# Side-chain replacements in a minibinder against a Bradyrhizobium response regulator

A helical valine, surrounded by aromatic and aliphatic binder side chains, marks the site on this response regulator transcription factor from Bradyrhizobium liaoningense. The binder is a 94-residue minibinder. All structures and outcomes here are computed rather than measured, and real binding may differ.

Target sequence: MAAGRVAICPEISEAIARSRLQDDASVIDTLSPREFEILRMLLDGRSAEEIAAAFNLSPKTVSNYHYAIKSKLGVSSDVELVLFGLRSSLIALVEERKH

Starting design: PPLSIDEAYELFREGSSEEVDRALGRAVGRVRRILKAASPSDYEFYSPDSPRGLAFYRREFDREFRGVEISDSFRELAFRLFLLIVRELLRLRQ

Co-folded model of the target and the binder:
């Protein structure tokens, strides 16, 4: 019997994911228009320098926005931000005419 | 056994760093931009299940991870997570 494998607890992980899906739309609404625009550029993989140029901001100010966005969305890393975008459909490839 | 995105992320998170996290985010963002520009007739070339598609994703991943100092095993975990995200991107474009 080869029982040495450590399993991730999918039931707990799944319950957390479902709770977050129910809250995502309301959390997105807490972003200012500027924060939302910056979020879209972050999800496109744009650098702080590219974002700073687009909004005529300093890279330090963009870094502050980056941190504030992650804090408001309840994520702590850029990969978590990507995962948030996937489950909330912010990075969908579908036609942009729907709002 | 195949990992879910959530399972792969939990393993990735334990070994990640700011540098690794940013590199993966950039790789995903770049692939997303390329997929958004692709026509539907090109989508078969972007399947991660085809040798051509897999090679494309490996190149884009390696581009962003160039010079990132991590173990080979962790790099492959990061690549697996990257492909799981790509599969979801392709699913969502439908």
């Amino acid at each position: 019997m080869a029982a040495g494998r450590v399993a991730i607890c999918p039931e707990i992980s799944e319950a957390i994911a479902r709770s977050r899906l129910q809250d995502d739309a309301s959390v997105i609404d807490t972003l200012s228009p500027r924060e939302f625009e910056i979020l879209r550029m972050l999800l496109d993989g744009r650098s702080a320098e590219e974002i700073a140029a687009a909004f005529n901001l300093s890279p330090k100010t963009v870094s502050n926005y980056h941190y504030a966005i992650k804090s408001k969305l309840g994520v702590s890393s850029d990969v978590e931000l990507v995962l948030f975008g996937l489950r909330s459909s912010l990075i969908a490839l579908v036609e942009e005419r729907k709002h | 056994p195949p990992l879910s995105i959530d399972e792969a992320y939990e393993l990735f998170r334990e070994g990640s760093s700011e540098e690794v996290d940013r590199a993966l985010g950039r790789a995903v963002g770049r692939v997303r931009r390329i997929l958004k520009a692709a026509s539907p007739s090109d989508y078969e070339f972007y399947s991660p299940d085809s040798p051509r598609g897999l090679a494309f994703y490996r190149r884009e991943f390696d581009r962003e991870f160039r010079g990132v100092e991590i173990s080979d095993s962790f790099r492959e975990l990061a690549f697996r997570l990257f492909l799981l995200i790509v599969r979801e991107l392709l699913r969502l474009r439908q």

That valine is target Val79, which initially meets binder Tyr9 and Phe12 from helix 1 and Leu24 from helix 2. Binder helix 5 covers the neighboring target residues Val82, Leu83 and Leu86.

## L35E

Binder Leu35, in helix 2, has no consistent contact with the target. Following L35E, predicted affinity decreases relative to the starting design, which is retained. The glutamate finds no partner, but the pose shifts. Binder Arg33 moves its hydrogen bond from the backbone of target Asp44 to that of Gly45, and binder Lys36 approaches the like-charged target Lys98. The cost may therefore be indirect.

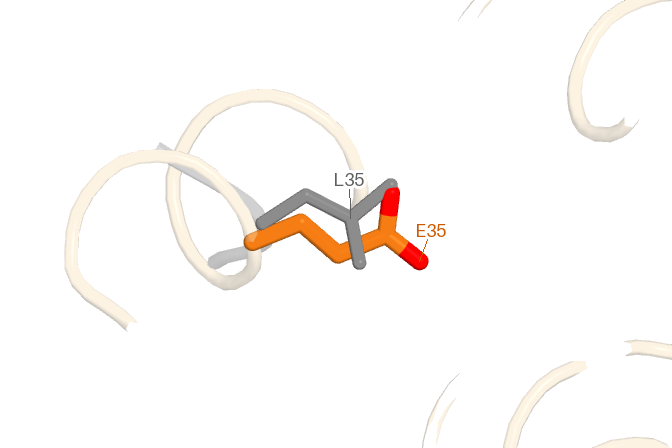
L35E, with the old binder laid onto the new pose, the old side chain gray and the new one orange; target residues, blue in other close-ups, are too distant to appear. Each close-up shows one of several predicted models, with close polar atoms joined by dashes; some don't hold up in repeat predictions, and the text doesn't count them.

## S16A

Binder Ser16 lies in a loop and makes no stable target contact. Computationally, the S16A mutant binds favorably compared with the starting design and becomes the best design so far. Alanine does not engage the target either, so the contacts leave the gain unexplained.

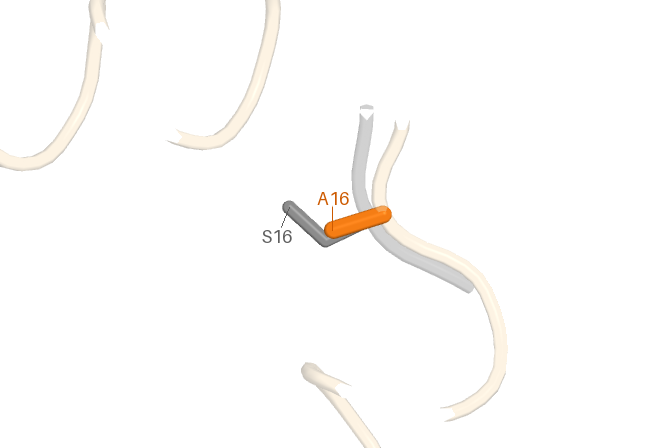
S16A, with no target residue near enough to draw.

## R33A

Binder Arg33, in helix 2, hydrogen-bonds to the backbone of target Asp44 and rests against Asp44 and the like-charged Arg46. Given R33A, binding is expected to diminish, and arginine stays. Alanine only grazes Asp44. The lost hydrogen bond and packing probably outweigh any relief from charge repulsion.

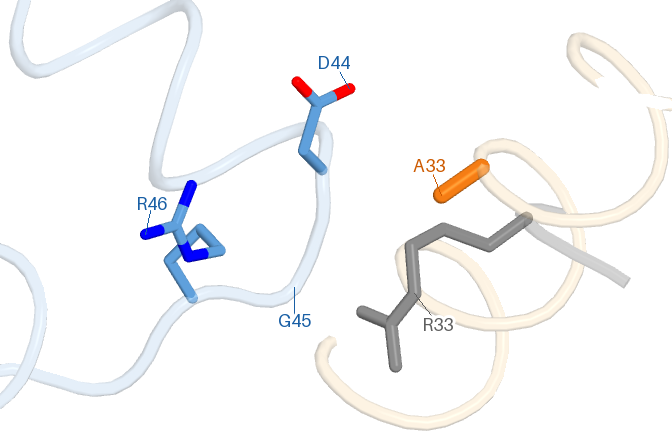
R33A beside target Asp44, Gly45 and Arg46.

## I5V

Binder Ile5, in helix 1, packs against target Leu83. I5V weakens predicted binding and is dropped. Valine, shorter by one carbon, scarcely reaches Leu83, suggesting that this hydrophobic contact depends on side-chain length.

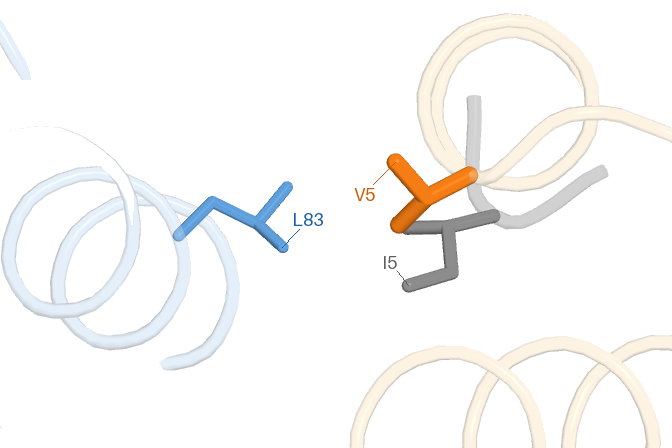
I5V beside target Leu83.

## G25A

Binder Gly25, in helix 2, makes only marginal contact with target Val79. Modelled affinity increases following G25A, and the replacement joins S16A in the best design so far. The new methyl group packs against target Asp78. It plausibly fills a small gap, and alanine's greater helix propensity may also help.

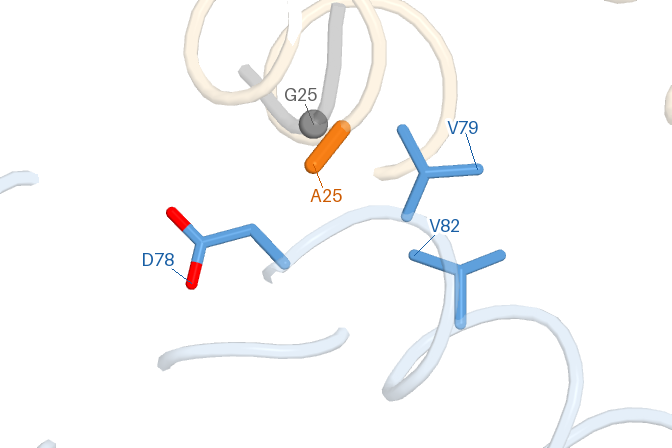
G25A with target Asp78, Val79 and Val82.

## A38M

Binder Ala38 occupies a loop and has no lasting target contact. The A38M mutant is computed to bind comparably to the best design so far and is not kept. The longer methionine also lacks a partner, consistent with a position outside the interface.

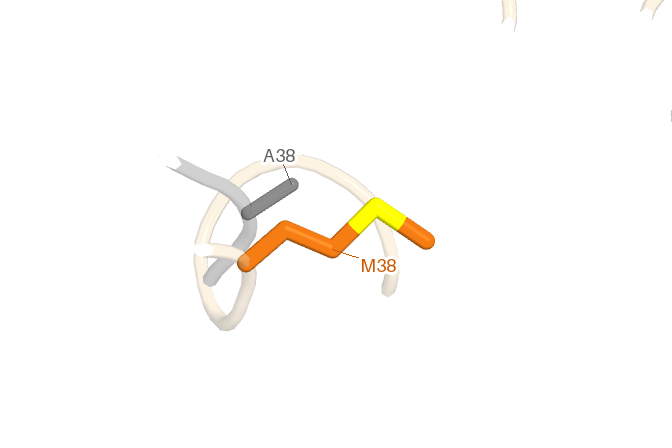
A38M, with no target residue within drawing range.

## R93L

Binder Arg93, in helix 5, brushes target Val94. Given R93L, expected binding is essentially unaltered, so arginine remains. Leucine packs against target Ala92, while binder Arg32 gains contact with target Leu43, and binder Ile85 takes over from Leu89 against target Leu86. Packing appears to be redistributed without net benefit.

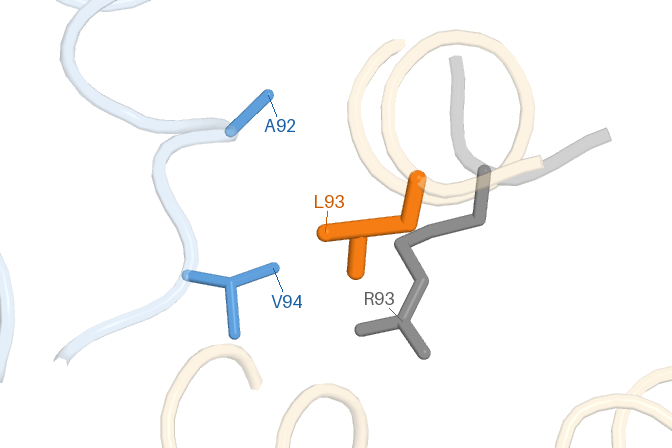
R93L near target Ala92 and Val94.

## R32Y

Binder Arg32, in helix 2, forms a salt bridge with target Asp44 and leans on Ile91. R32Y improves predicted binding and is carried forward with S16A and G25A.

Tyrosine gives up the salt bridge but hydrogen-bonds to the backbone of target Leu90 and Ala92 and packs against Ile91, Ala92 and Leu93. Binder Leu89 also gains contact with Ala92. This target loop offers nonpolar side chains beside accessible backbone groups, a combination that likely suits an aromatic ring tipped with a hydroxyl.

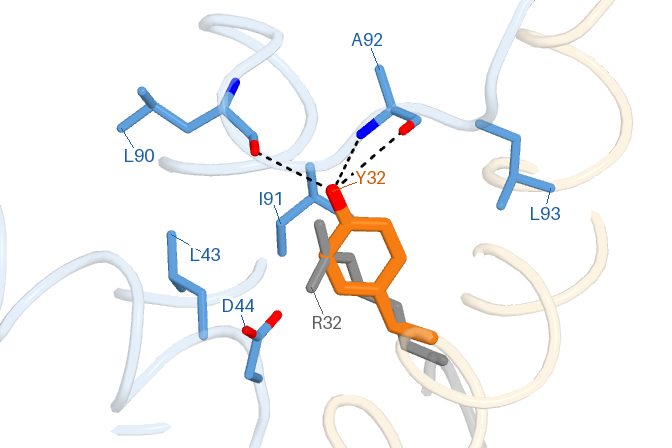
R32Y with target Asp44 and the loop from Leu90 to Leu93.

## I85M

Binder Ile85, in helix 5, lies against target Leu83. Predicted affinity is maintained following I85M, and the best design so far is unchanged. Methionine spreads across target Val79, Val82, Leu83 and Leu86, but binder Leu89 loses contact with target Ile91 and Ala92. The gain on the helix and the loss on the loop may cancel.

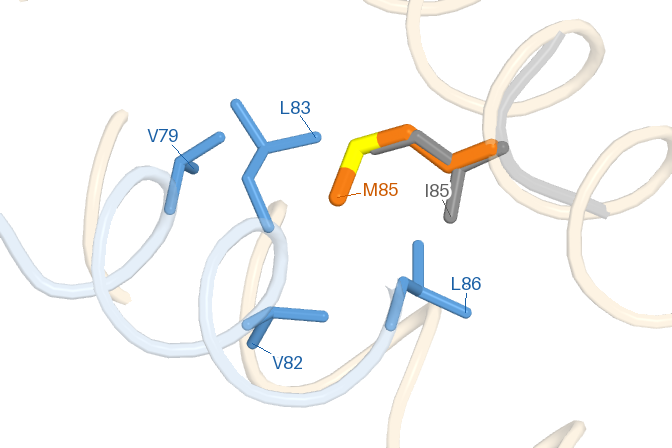
I85M with target Val79, Val82, Leu83 and Leu86.

## F12V

Binder Phe12, in helix 1, sits against target Val79. Computationally, the F12V mutant binds about as well as the best design so far, which keeps phenylalanine. Valine has no stable target contact. Binder Asp21 also loses its hydrogen bond to target Ser77 and binder Ala25 its packing against Val79, while binder Tyr9 gains a hydrogen bond to target Glu80. The ring seems dispensable, perhaps because that new bond compensates.

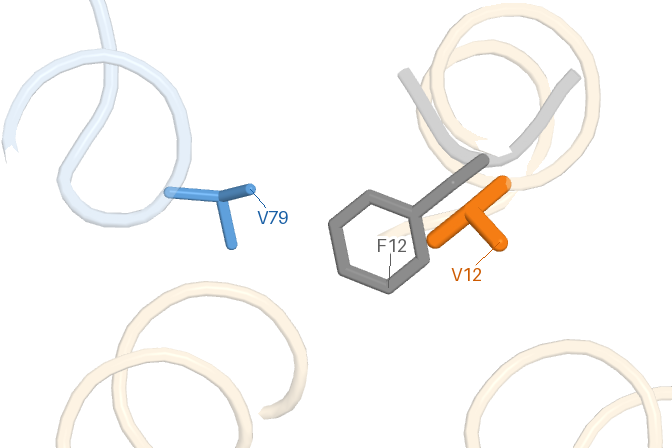
F12V near target Val79.

## D21E

Binder Asp21, in helix 2, hydrogen-bonds to target Ser77 and to the backbone of Asp78 and Val79. It also packs against Ser77 and the like-charged Asp78. Given D21E, binding is expected to be greatly diminished, and aspartate is retained.

Glutamate keeps the bond to Ser77 and touches Val79, but the backbone hydrogen bonds disappear. Binder Phe12 and Ala25 lose contact with Val79, as does binder Arg26 with target Ser47. Gains elsewhere, including a salt bridge from binder Arg13 and a hydrogen bond from Tyr9 to target Glu80, do not compensate. Aspartate probably caps the exposed amides at the start of the target helix, a geometry that an extra methylene disrupts.

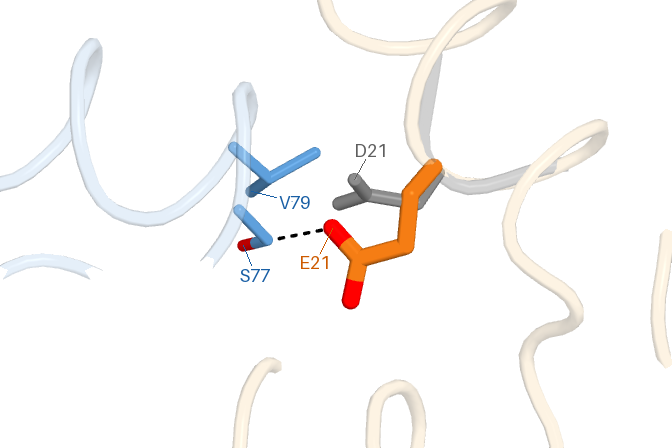
D21E with target Ser77 and Val79, the old binder laid onto the new pose.

## P40R

Binder Pro40, in helix 3, lightly touches target Glu95. P40R has no appreciable effect on predicted binding and is not adopted. Although opposite in charge to Glu95, arginine forms no persistent contact, suggesting that a nearby acid is not enough to secure a salt bridge.

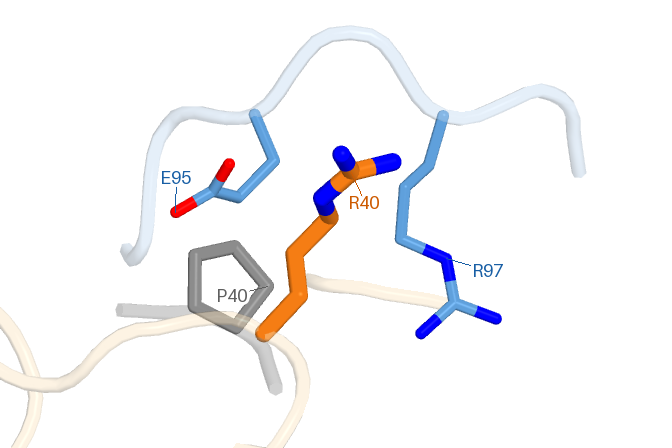
P40R near target Glu95 and Arg97.

## L89F

Binder Leu89, in helix 5, nestles among target Leu86, Ile91, Ala92 and Leu93. Against the best design so far, modelled affinity decreases following L89F, so leucine stays. Phenylalanine holds on to Leu86 and Ile91 but loses Ala92 and Leu93. The flat, rigid ring apparently fits this junction of helix and loop less well than a branched side chain.

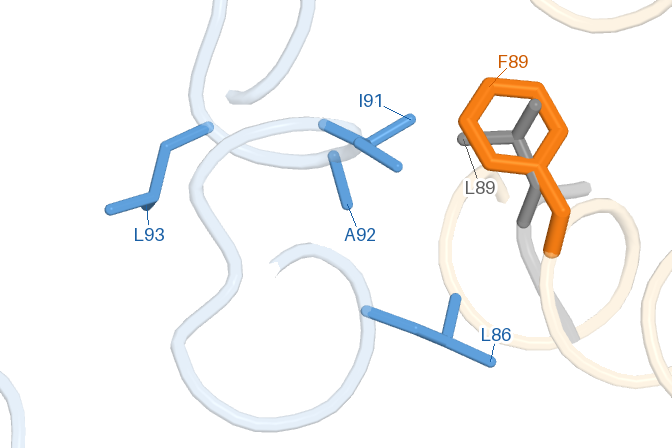
L89F with target Leu86, Ile91, Ala92 and Leu93.

## Y32W

Binder Tyr32 hydrogen-bonds to the backbone of target Leu90 and Ala92 and lies along Ile91, Ala92 and Leu93. The Y32W mutant is computed to bind less favorably than the best design so far, which keeps tyrosine. Tryptophan contacts target Ile91 and Glu95 without making the backbone bonds. Binder Leu35 and Leu89 also lose contact with Leu93, and Leu89 with Ala92. Since tyrosine outperforms both arginine and tryptophan, its advantage likely comes from ring shape and hydroxyl placement rather than bulk or aromaticity alone.

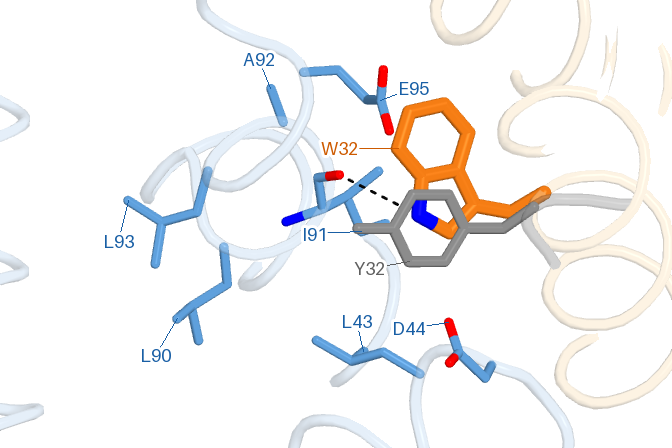
Y32W with target Asp44, Glu95 and the loop from Leu90 to Leu93.

## Y43F

Binder Tyr43, in helix 3, makes glancing contact with target Leu93. Given Y43F, expected binding is about the same, and the replacement is set aside. Phenylalanine has no regular target contact, so the hydroxyl at this peripheral position seems to contribute little.

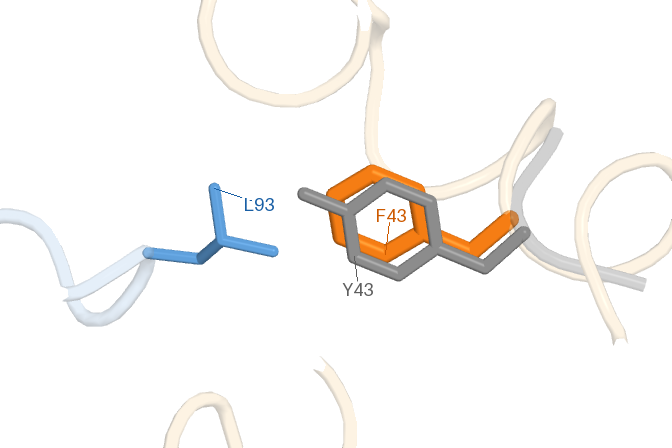
Y43F near target Leu93.

## L81Y

Binder Leu81, in helix 5, only just reaches target Val79. L81Y leaves predicted binding essentially unchanged and is not carried forward. Tyrosine skims target Val79 and Leu83, while binder Tyr9 gains a hydrogen bond to target Glu80 and binder Ile85 loses its packing against Leu83. These changes may offset each other.

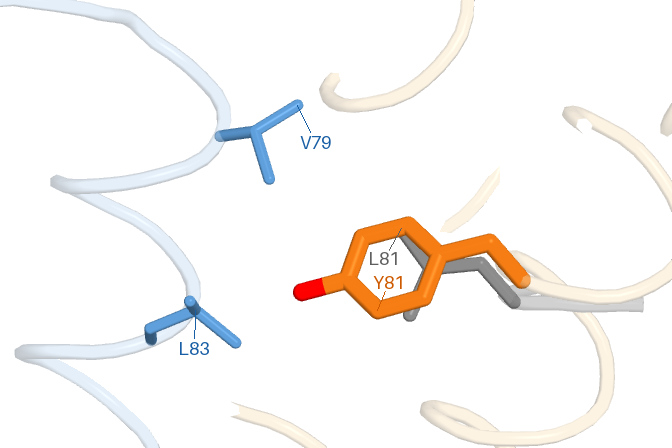
L81Y near target Val79 and Leu83.

## S16A/G25A/R32Y

The best design overall carries S16A/G25A/R32Y. It is predicted to bind far better than the starting design, and its interface is modelled with confidence.

Final design: PPLSIDEAYELFREGASEEVDRALARAVGRVYRILKAASPSDYEFYSPDSPRGLAFYRREFDREFRGVEISDSFRELAFRLFLLIVRELLRLRQ

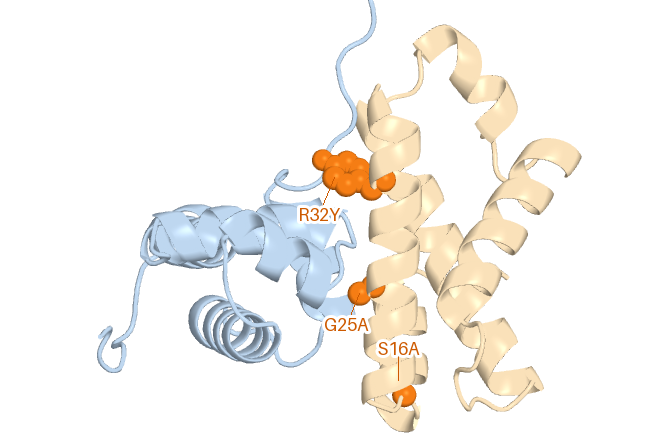
The final complex, with the target pale blue, the binder pale orange and the S16A/G25A/R32Y side chains as orange spheres.

## What the predictions favor against this target

Binder helix 2 carries much of the interface. The predictions favor aspartate at position 21, where its short side chain meets target Ser77 and the backbone of Asp78 and Val79. They prefer alanine to glycine at 25, tyrosine at 32 against the target loop from Leu90 to Leu93, and arginine at 33 to reach the backbone of target Asp44. Hydrogen bonding to the target backbone is a recurring feature of these choices.

The target's nonpolar surface calls for side chains of matching length and shape: isoleucine at binder position 5 for target Leu83, and leucine at 89 for target Leu86 and the adjoining loop. Binder Tyr9, Leu24 and Val28 add packing, and Lys36 forms a salt bridge with target Asp44, although none of these is tested by replacement. Alanine is also favored at binder position 16, for reasons the contacts do not reveal.

The predictions argue most strongly against lengthening binder Asp21 to glutamate. They also disfavor shortening Ile5 or Arg33, and placing tryptophan at 32, phenylalanine at 89 or glutamate at 35. The replacements tried at binder positions 12, 38, 40, 43, 81, 85 and 93 are tolerated but bring no clear predicted gain.